# Fitting a helical minibinder to a TlpA family disulfide reductase

The surface our binder covers runs from an exposed tryptophan, beside a Cys-Ala-Pro-Cys motif, across a serine-glycine loop to an aspartate on a nearby helix. It belongs to a TlpA family protein disulfide reductase from a Gammaproteobacteria bacterium.

Target sequence: MPKVRYFLLYLLLSLASALPAQAKSLDPAEKPPAPGFRLKNLQGEHVSLSDYHGKVVLLNFWATWCAPCRKEMPSMEKLWQTYRKQGLVILAVSTDNGGESRIRNFVGRLNLTFPILLDAASLASDRYQVSGIPVSFLIDRQGRIVDRVLGSKEWASESVFQQMEGLLRQ

Starting binder, with 66 residues and two helices at the interface: DILEKIHDILMIIHQGLRSMIRILRRRSRRSSGRESRRIRKIIRILEKLAKIIQIIMLIIYEKMLQ

The predicted pose of the binder on its target:
Amino acid sequence: MPKVRYFLLYLLLSLASALPAQAKSLDPAEKPPAPGFRLKNLQGEHVSLSDYHGKVVLLNFWATWCAPCRKEMPSMEKLWQTYRKQGLVILAVSTDNGGESRIRNFVGRLNLTFPILLDAASLASDRYQVSGIPVSFLIDRQGRIVDRVLGSKEWASESVFQQMEGLLRQ
Amino acid sequence: DILEKIHDILMIIHQGLRSMIRILRRRSRRSSGRESRRIRKIIRILEKLAKIIQIIMLIIYEKMLQ
């Protein structure tokens, strides 16, 4: 069992020494700039976050194997349909490692119409420090993170609509 | 429902694995040589375990839809 002992010690030492390697704060109270990315959508087109400067962006990280992700998506679609013509864009970033057909089936079964982006290589999810899903970031028209939601949410509630209208008036 | 509880537990375990992988990736980029190669080997093992857990969660999720 010495390899298991070295593995656990090595993991602990790695965690302890990671503190000086400062990840940029994504705390919404600081309104930090949203990390940029460039990903393919389901149509094979490249999409960059900067393409949506001037819009309010709901950036959502999800996966096909994630039951709470599926649970929140009908209300997220309702939020999308309510505000898409007023300057909201929803970017739903799949963290699935491969399986594009599974992603298409998931999207089709839920009749989702907001943009779906593919992050199989974990480029955007690493930049956003994603480890638990679903997680969503609200990004204002100036490209700053103003909210972070960990876990499933009811996106079609009155409080979410009021928050969204406030952001859209900026 | 027992299936939902099992899925929730696996989600927590998967989240922990993804967090460890992210930390180890950062450490690997700061290190060099033999240490960096050893960390990357550990990352590959954790990624395989995370993928197995993803497959199990997908199977459970499909049964929950039935």

All structures and binding outcomes here come from computation, and none has been measured. Each mutant is made from the incumbent, the best design so far, and compared with it.

## 1. Glu62Tyr

Glu62, on the binder's second helix, only grazes target Arg109. Is Glu62Tyr predicted to bind more strongly than the starting design, or more weakly?

Far more weakly. The mutant has no reliable placement on the target. Losing a loose attraction to Arg109 might matter, but so faint a contact hardly explains the drop.

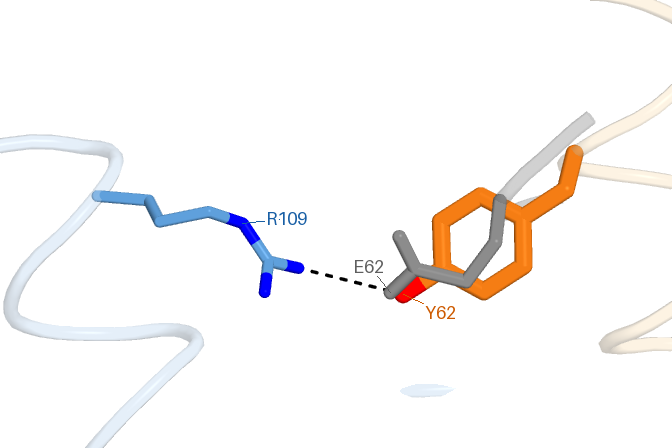
Glu62Tyr, with the old side chain in gray, the new one in orange and target Arg109 in blue. These views use one predicted model apiece and draw its polar contacts as dashes; the text follows the consensus of the predictions, so the two can differ.

## 2. Arg27Met

Suppose we introduce Arg27Met on the binder's first helix, where the arginine has no lasting contact with the target. What happens to binding?

Predicted binding stays put, and the substitution is dropped. Methionine brushes target Ser14 and Ala18, probably too lightly to bury much hydrophobic surface.

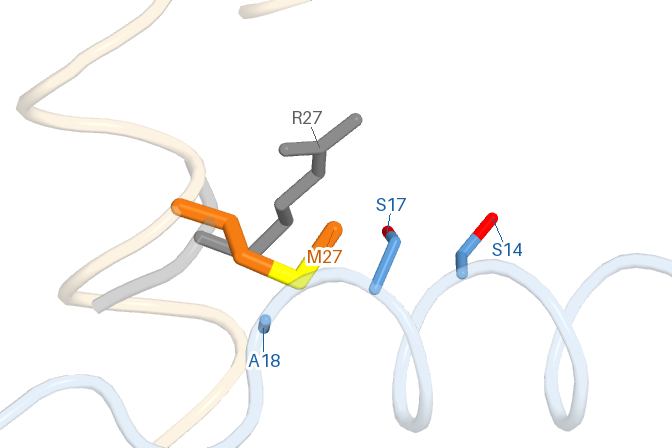
Arg27Met with target Ser14, Ser17 and Ala18.

## 3. His14Phe

His14, on the binder's first helix, rests against target Trp65. Does binding rise after His14Phe?

No, it is predicted to fall sharply, and no convincing complex emerges. Phenylalanine keeps a flat ring but is larger and cannot form histidine's hydrogen bonds, so size or polarity may matter here.

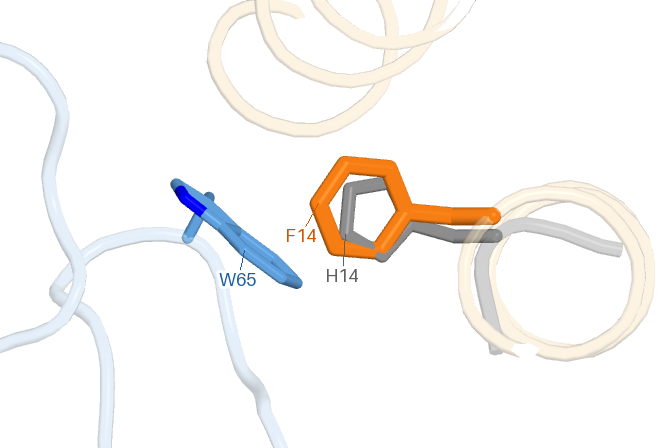
His14Phe with target Trp65.

## 4. Leu24Tyr

Leu24, on the binder's first helix, has no regular partner on the target. Does Leu24Tyr make a stronger binder or a weaker one?

Neither: predicted binding is about equal, and the incumbent stays. Tyrosine finds no steady partner either, which likely explains the indifference.

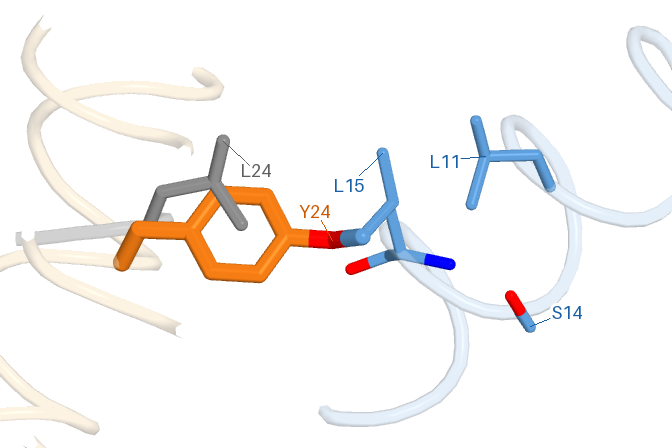
Leu24Tyr with target Leu11, Ser14 and Leu15.

## 5. Arg22Asp

Arg22, on the binder's first helix, lies against target Gln129. What happens if we reverse its charge with Arg22Asp?

Predicted binding decreases greatly, and the binder's position becomes uncertain. Aspartate may be too short to reach Gln129, and nearby target Asp126 could repel it.

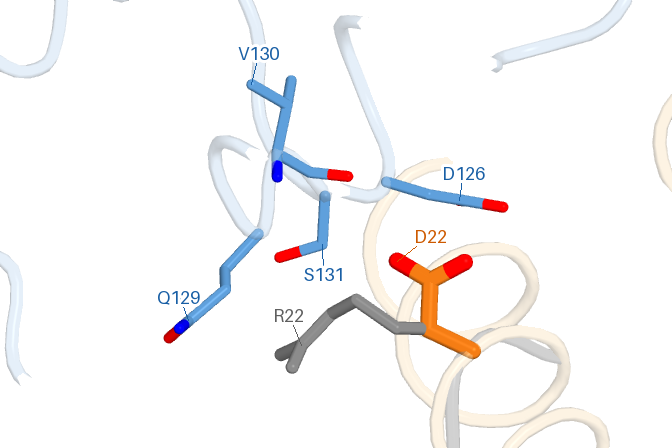
Arg22Asp, with the mutant laid onto the earlier design's pose, beside target Asp126, Gln129, Val130 and Ser131.

## 6. Arg22Leu

Take the same arginine, still against target Gln129. Does binding rise after Arg22Leu?

Yes, predicted binding rises, and this mutant becomes the incumbent. Leucine sits against both Gln129 and Ser131 of the target, while binder Arg18 gains a salt bridge to target Asp126. A compact hydrophobic side chain plausibly fits this loop more snugly than a long, flexible, charged one.

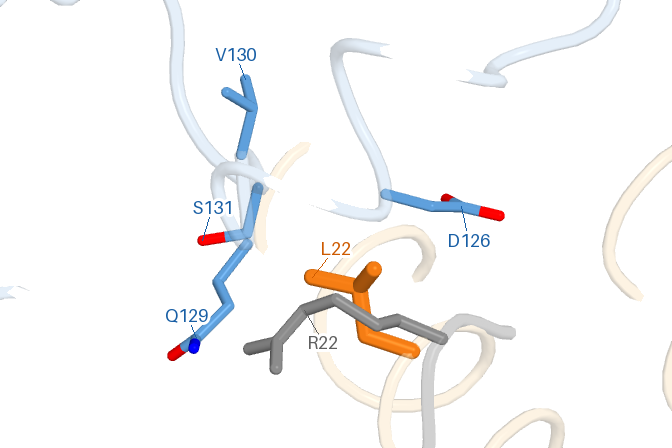
Arg22Leu with target Asp126, Gln129, Val130 and Ser131.

## 7. Tyr61Phe

Tyr61, on the binder's second helix, contacts target Ala67 and Arg70. Is Tyr61Phe, which removes just the hydroxyl, a stronger binder or a weaker one?

A stronger one, by prediction, so Phe61 joins Leu22 in the incumbent. The ring keeps both partners and adds target Trp65 and Cys66. Binder Leu65 now meets target Arg70, although binder Glu4 loses a salt bridge to target Lys71. With no hydroxyl to accommodate, the ring may settle closer to the cysteine motif.

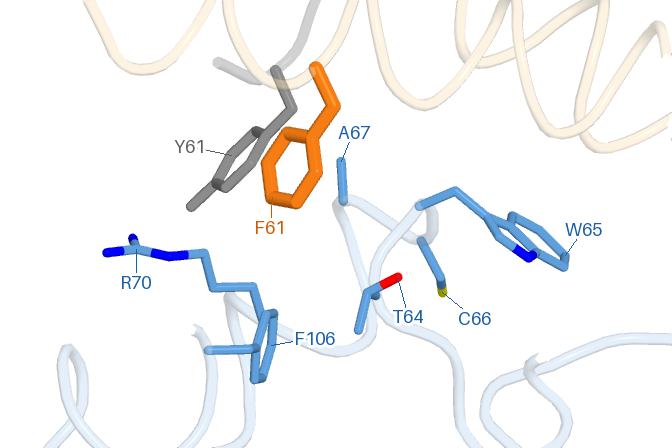
Tyr61Phe with target Thr64, Trp65, Cys66, Ala67, Arg70 and Phe106.

## 8. Ile23Arg

Ile23, on the binder's first helix, just reaches target Ala18. What does Ile23Arg do to binding?

Predicted binding holds about level, so isoleucine stays. Arginine skims target Leu19 instead, apparently trading one marginal contact for another.

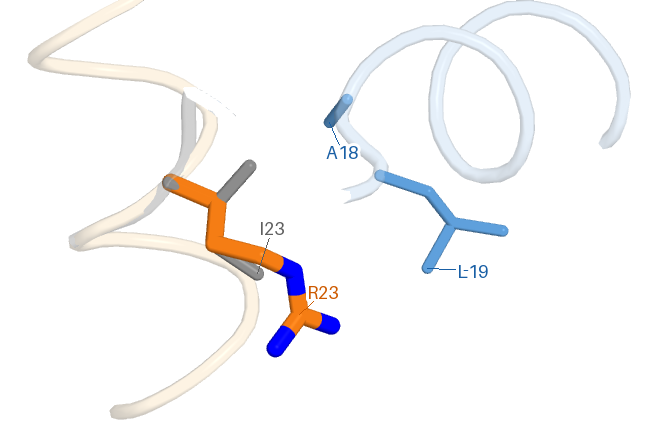
Ile23Arg, with the old binder laid onto the new pose, beside target Ala18 and Leu19.

## 9. His7Asn

His7, on the binder's first helix, hydrogen-bonds to the backbone of target Trp65 and leans on the adjoining Cys66 and Ala67. Does binding rise after His7Asn?

No, modelled binding falls steeply, leaving no dependable bound arrangement. Asparagine can form hydrogen bonds, but probably cannot reproduce the ring's combination of bonding geometry and packing.

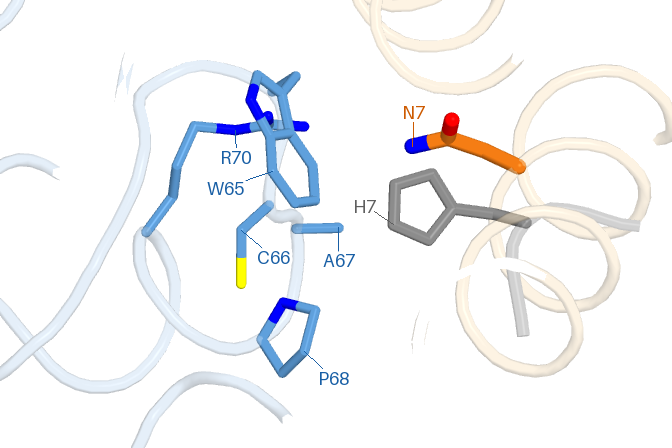
His7Asn with target Trp65, Cys66, Ala67, Pro68 and Arg70.

## 10. Arg18Asn

Arg18, on the binder's first helix, forms a salt bridge with target Asp126 and touches target Ser131. Is Arg18Asn stronger or weaker than the incumbent?

Weaker in the prediction, so arginine stays. Asparagine still touches Ser131 and adds a hydrogen bond to its backbone, but that seems too little to repay the lost charge pairing.

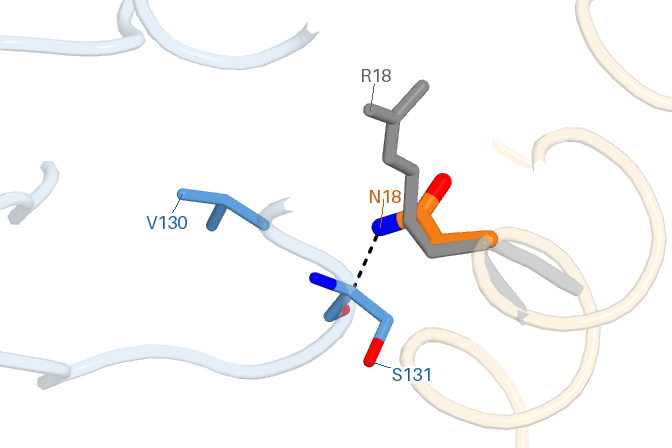
Arg18Asn, with the old binder laid onto the new pose, beside target Val130 and Ser131.

## 11. Arg25Glu

Binder Arg25, two turns along the same helix, also forms a salt bridge with target Asp126. What happens with Arg25Glu?

Computed binding decreases drastically, and the mutant cannot be placed with confidence. The likely cause is that an attractive pair has become two negative charges facing each other.

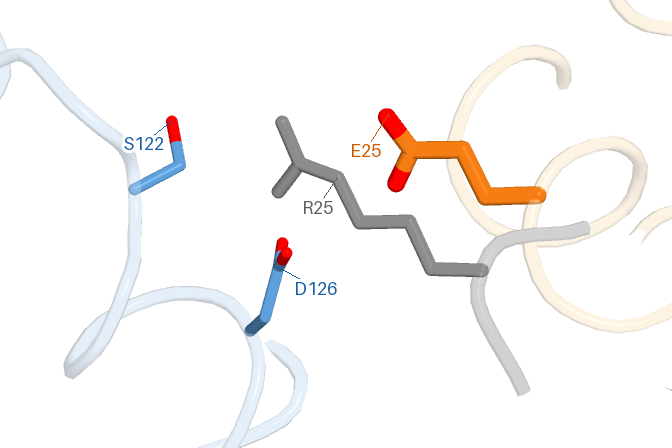
Arg25Glu with target Ser122 and Asp126.

## 12. His7Arg

Return to binder His7, bonded to the target's Trp65 backbone and nestled against Cys66 and Ala67. Does the longer side chain of His7Arg raise binding?

No, predicted binding falls a long way, with no trustworthy complex to inspect. Since asparagine also fares badly, this site seems to depend on histidine's shape as well as its hydrogen bonding.

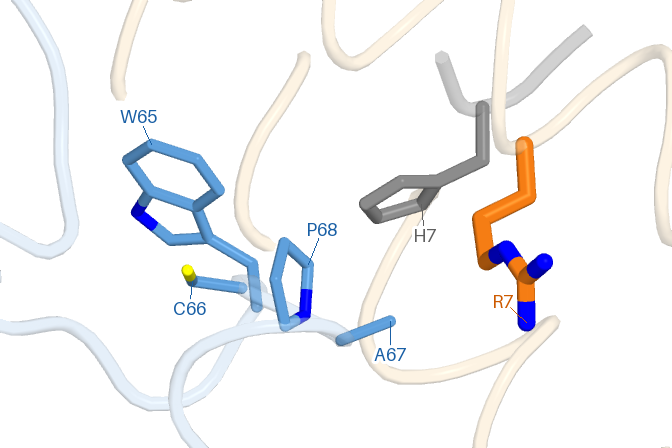
His7Arg with target Trp65, Cys66, Ala67 and Pro68.

## 13. Arg25Gln

Arg25Gln puts a neutral amide where the binder's arginine pairs with target Asp126. Should we expect a stronger binder or a weaker one?

A much weaker one is predicted. Glutamine scarcely reaches Asp126. Repulsion is therefore unlikely to be glutamate's only problem at this position: the salt bridge itself appears important.

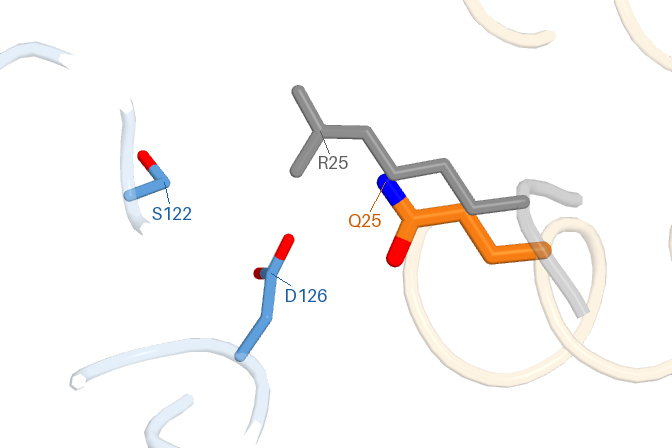
Arg25Gln with target Ser122 and Asp126.

## 14. Leu22Tyr

In the incumbent, binder Leu22 fits against target Asp126, Gln129 and Ser131. What happens when Leu22Tyr enlarges it?

Predicted binding decreases sharply, so leucine stays. Tyrosine makes only glancing contact with Asp126 and Gln129, the binder shifts, and its Phe61 loses touch with target Cys66. The ring is probably too bulky, disturbing even the other end of the interface.

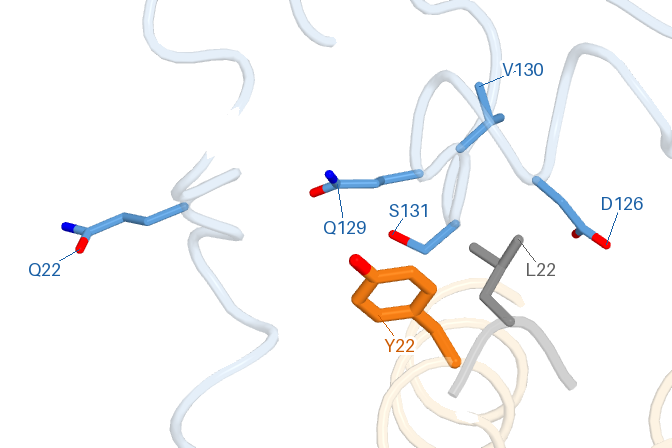
Leu22Tyr with target Gln22, Asp126, Gln129, Val130 and Ser131.

## 15. Ile23Leu

Binder Ile23 still lightly touches target Ala18. Does binding rise when Ile23Leu moves the side chain's branch point?

No, predicted binding stays roughly flat, and the incumbent stands. Leucine makes no persistent contact, suggesting that the touch on Ala18 is worth little.

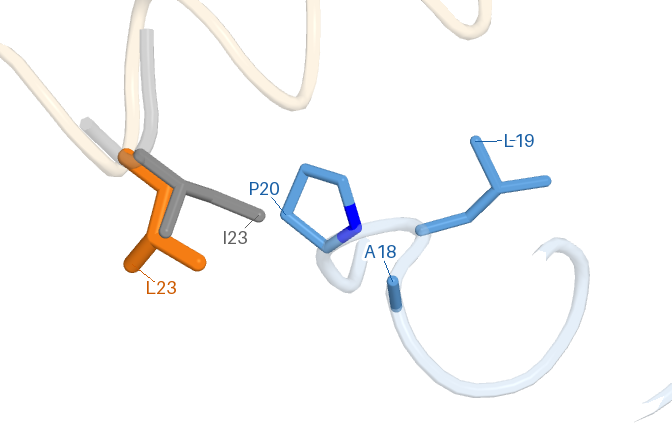
Ile23Leu with target Ala18, Leu19 and Pro20.

## 16. Gln54Glu

Gln54, on the binder's second helix, lies against target Trp65. Does Gln54Glu, similar in shape but negatively charged, make a stronger binder or a weaker one?

A stronger one in the prediction, and the substitution is kept. Glutamate still lies against Trp65, while binder Met11 loses contact with target Ile133. These contacts do not explain the gain.

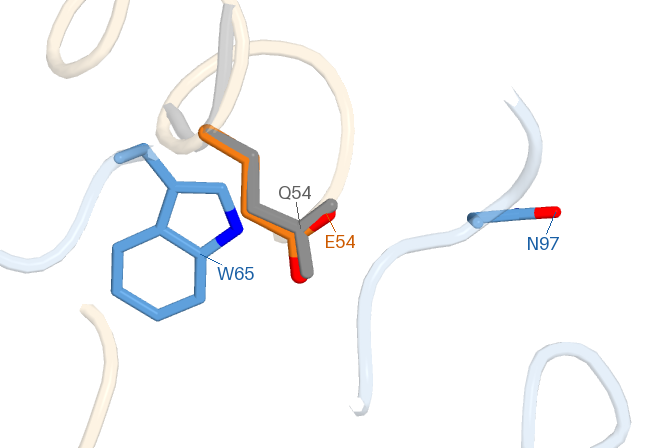
Gln54Glu, with the old binder laid onto the new pose, beside target Trp65 and Asn97.

## What does this target want?

The best design carries Arg22Leu, Gln54Glu and Tyr61Phe. It is predicted to bind far better than the starting design, and its interface is modelled with confidence.

Final sequence: DILEKIHDILMIIHQGLRSMILILRRRSRRSSGRESRRIRKIIRILEKLAKIIEIIMLIIFEKMLQ

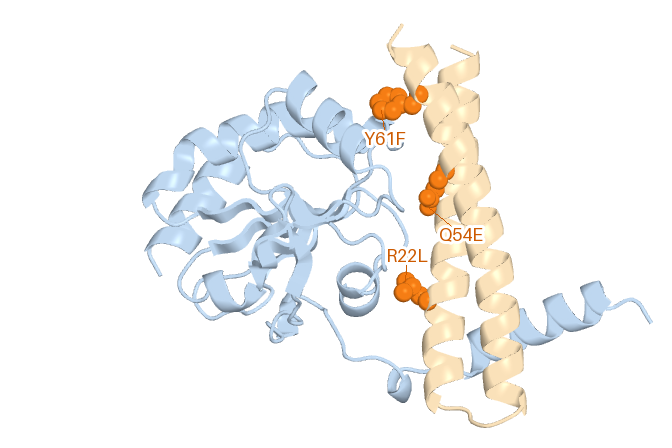
The final complex, with the target in pale blue, the binder in pale orange and side chains that differ from the start as orange spheres.

The predictions favor a binder that surrounds target Trp65 and the neighboring cysteine motif, here using His7, Met11, His14, Glu54, Met57, Leu58 and Phe61. They prefer histidine at binder position 7, where it bonds to the target's backbone, and at position 14. Phenylalanine does better than tyrosine at 61, and glutamate better than glutamine at 54. Positions 11, 57 and 58 are untested.

Along the target's stretch from Asp126 to Ser131, they favor positive charges flanking a medium-sized hydrophobic residue: binder Arg18 and especially Arg25, with Leu22 between them. In the final model, Asp126 pairs with binder Arg25 and Arg29 while Arg18 rests on Ser131, so the value of Arg18 may not depend on one fixed salt bridge.

Binder positions 23, 24 and 27 tolerate the substitutions tried without benefiting, even though Ile23 and Arg27 contact the target's N-terminal segment in the final model.

The predictions argue against removing the positive charge at 18 or 25, putting aspartate or tyrosine at 22, and replacing either histidine. They also disfavor tyrosine at 62, a reminder that a residue with little visible contact is not always free to change.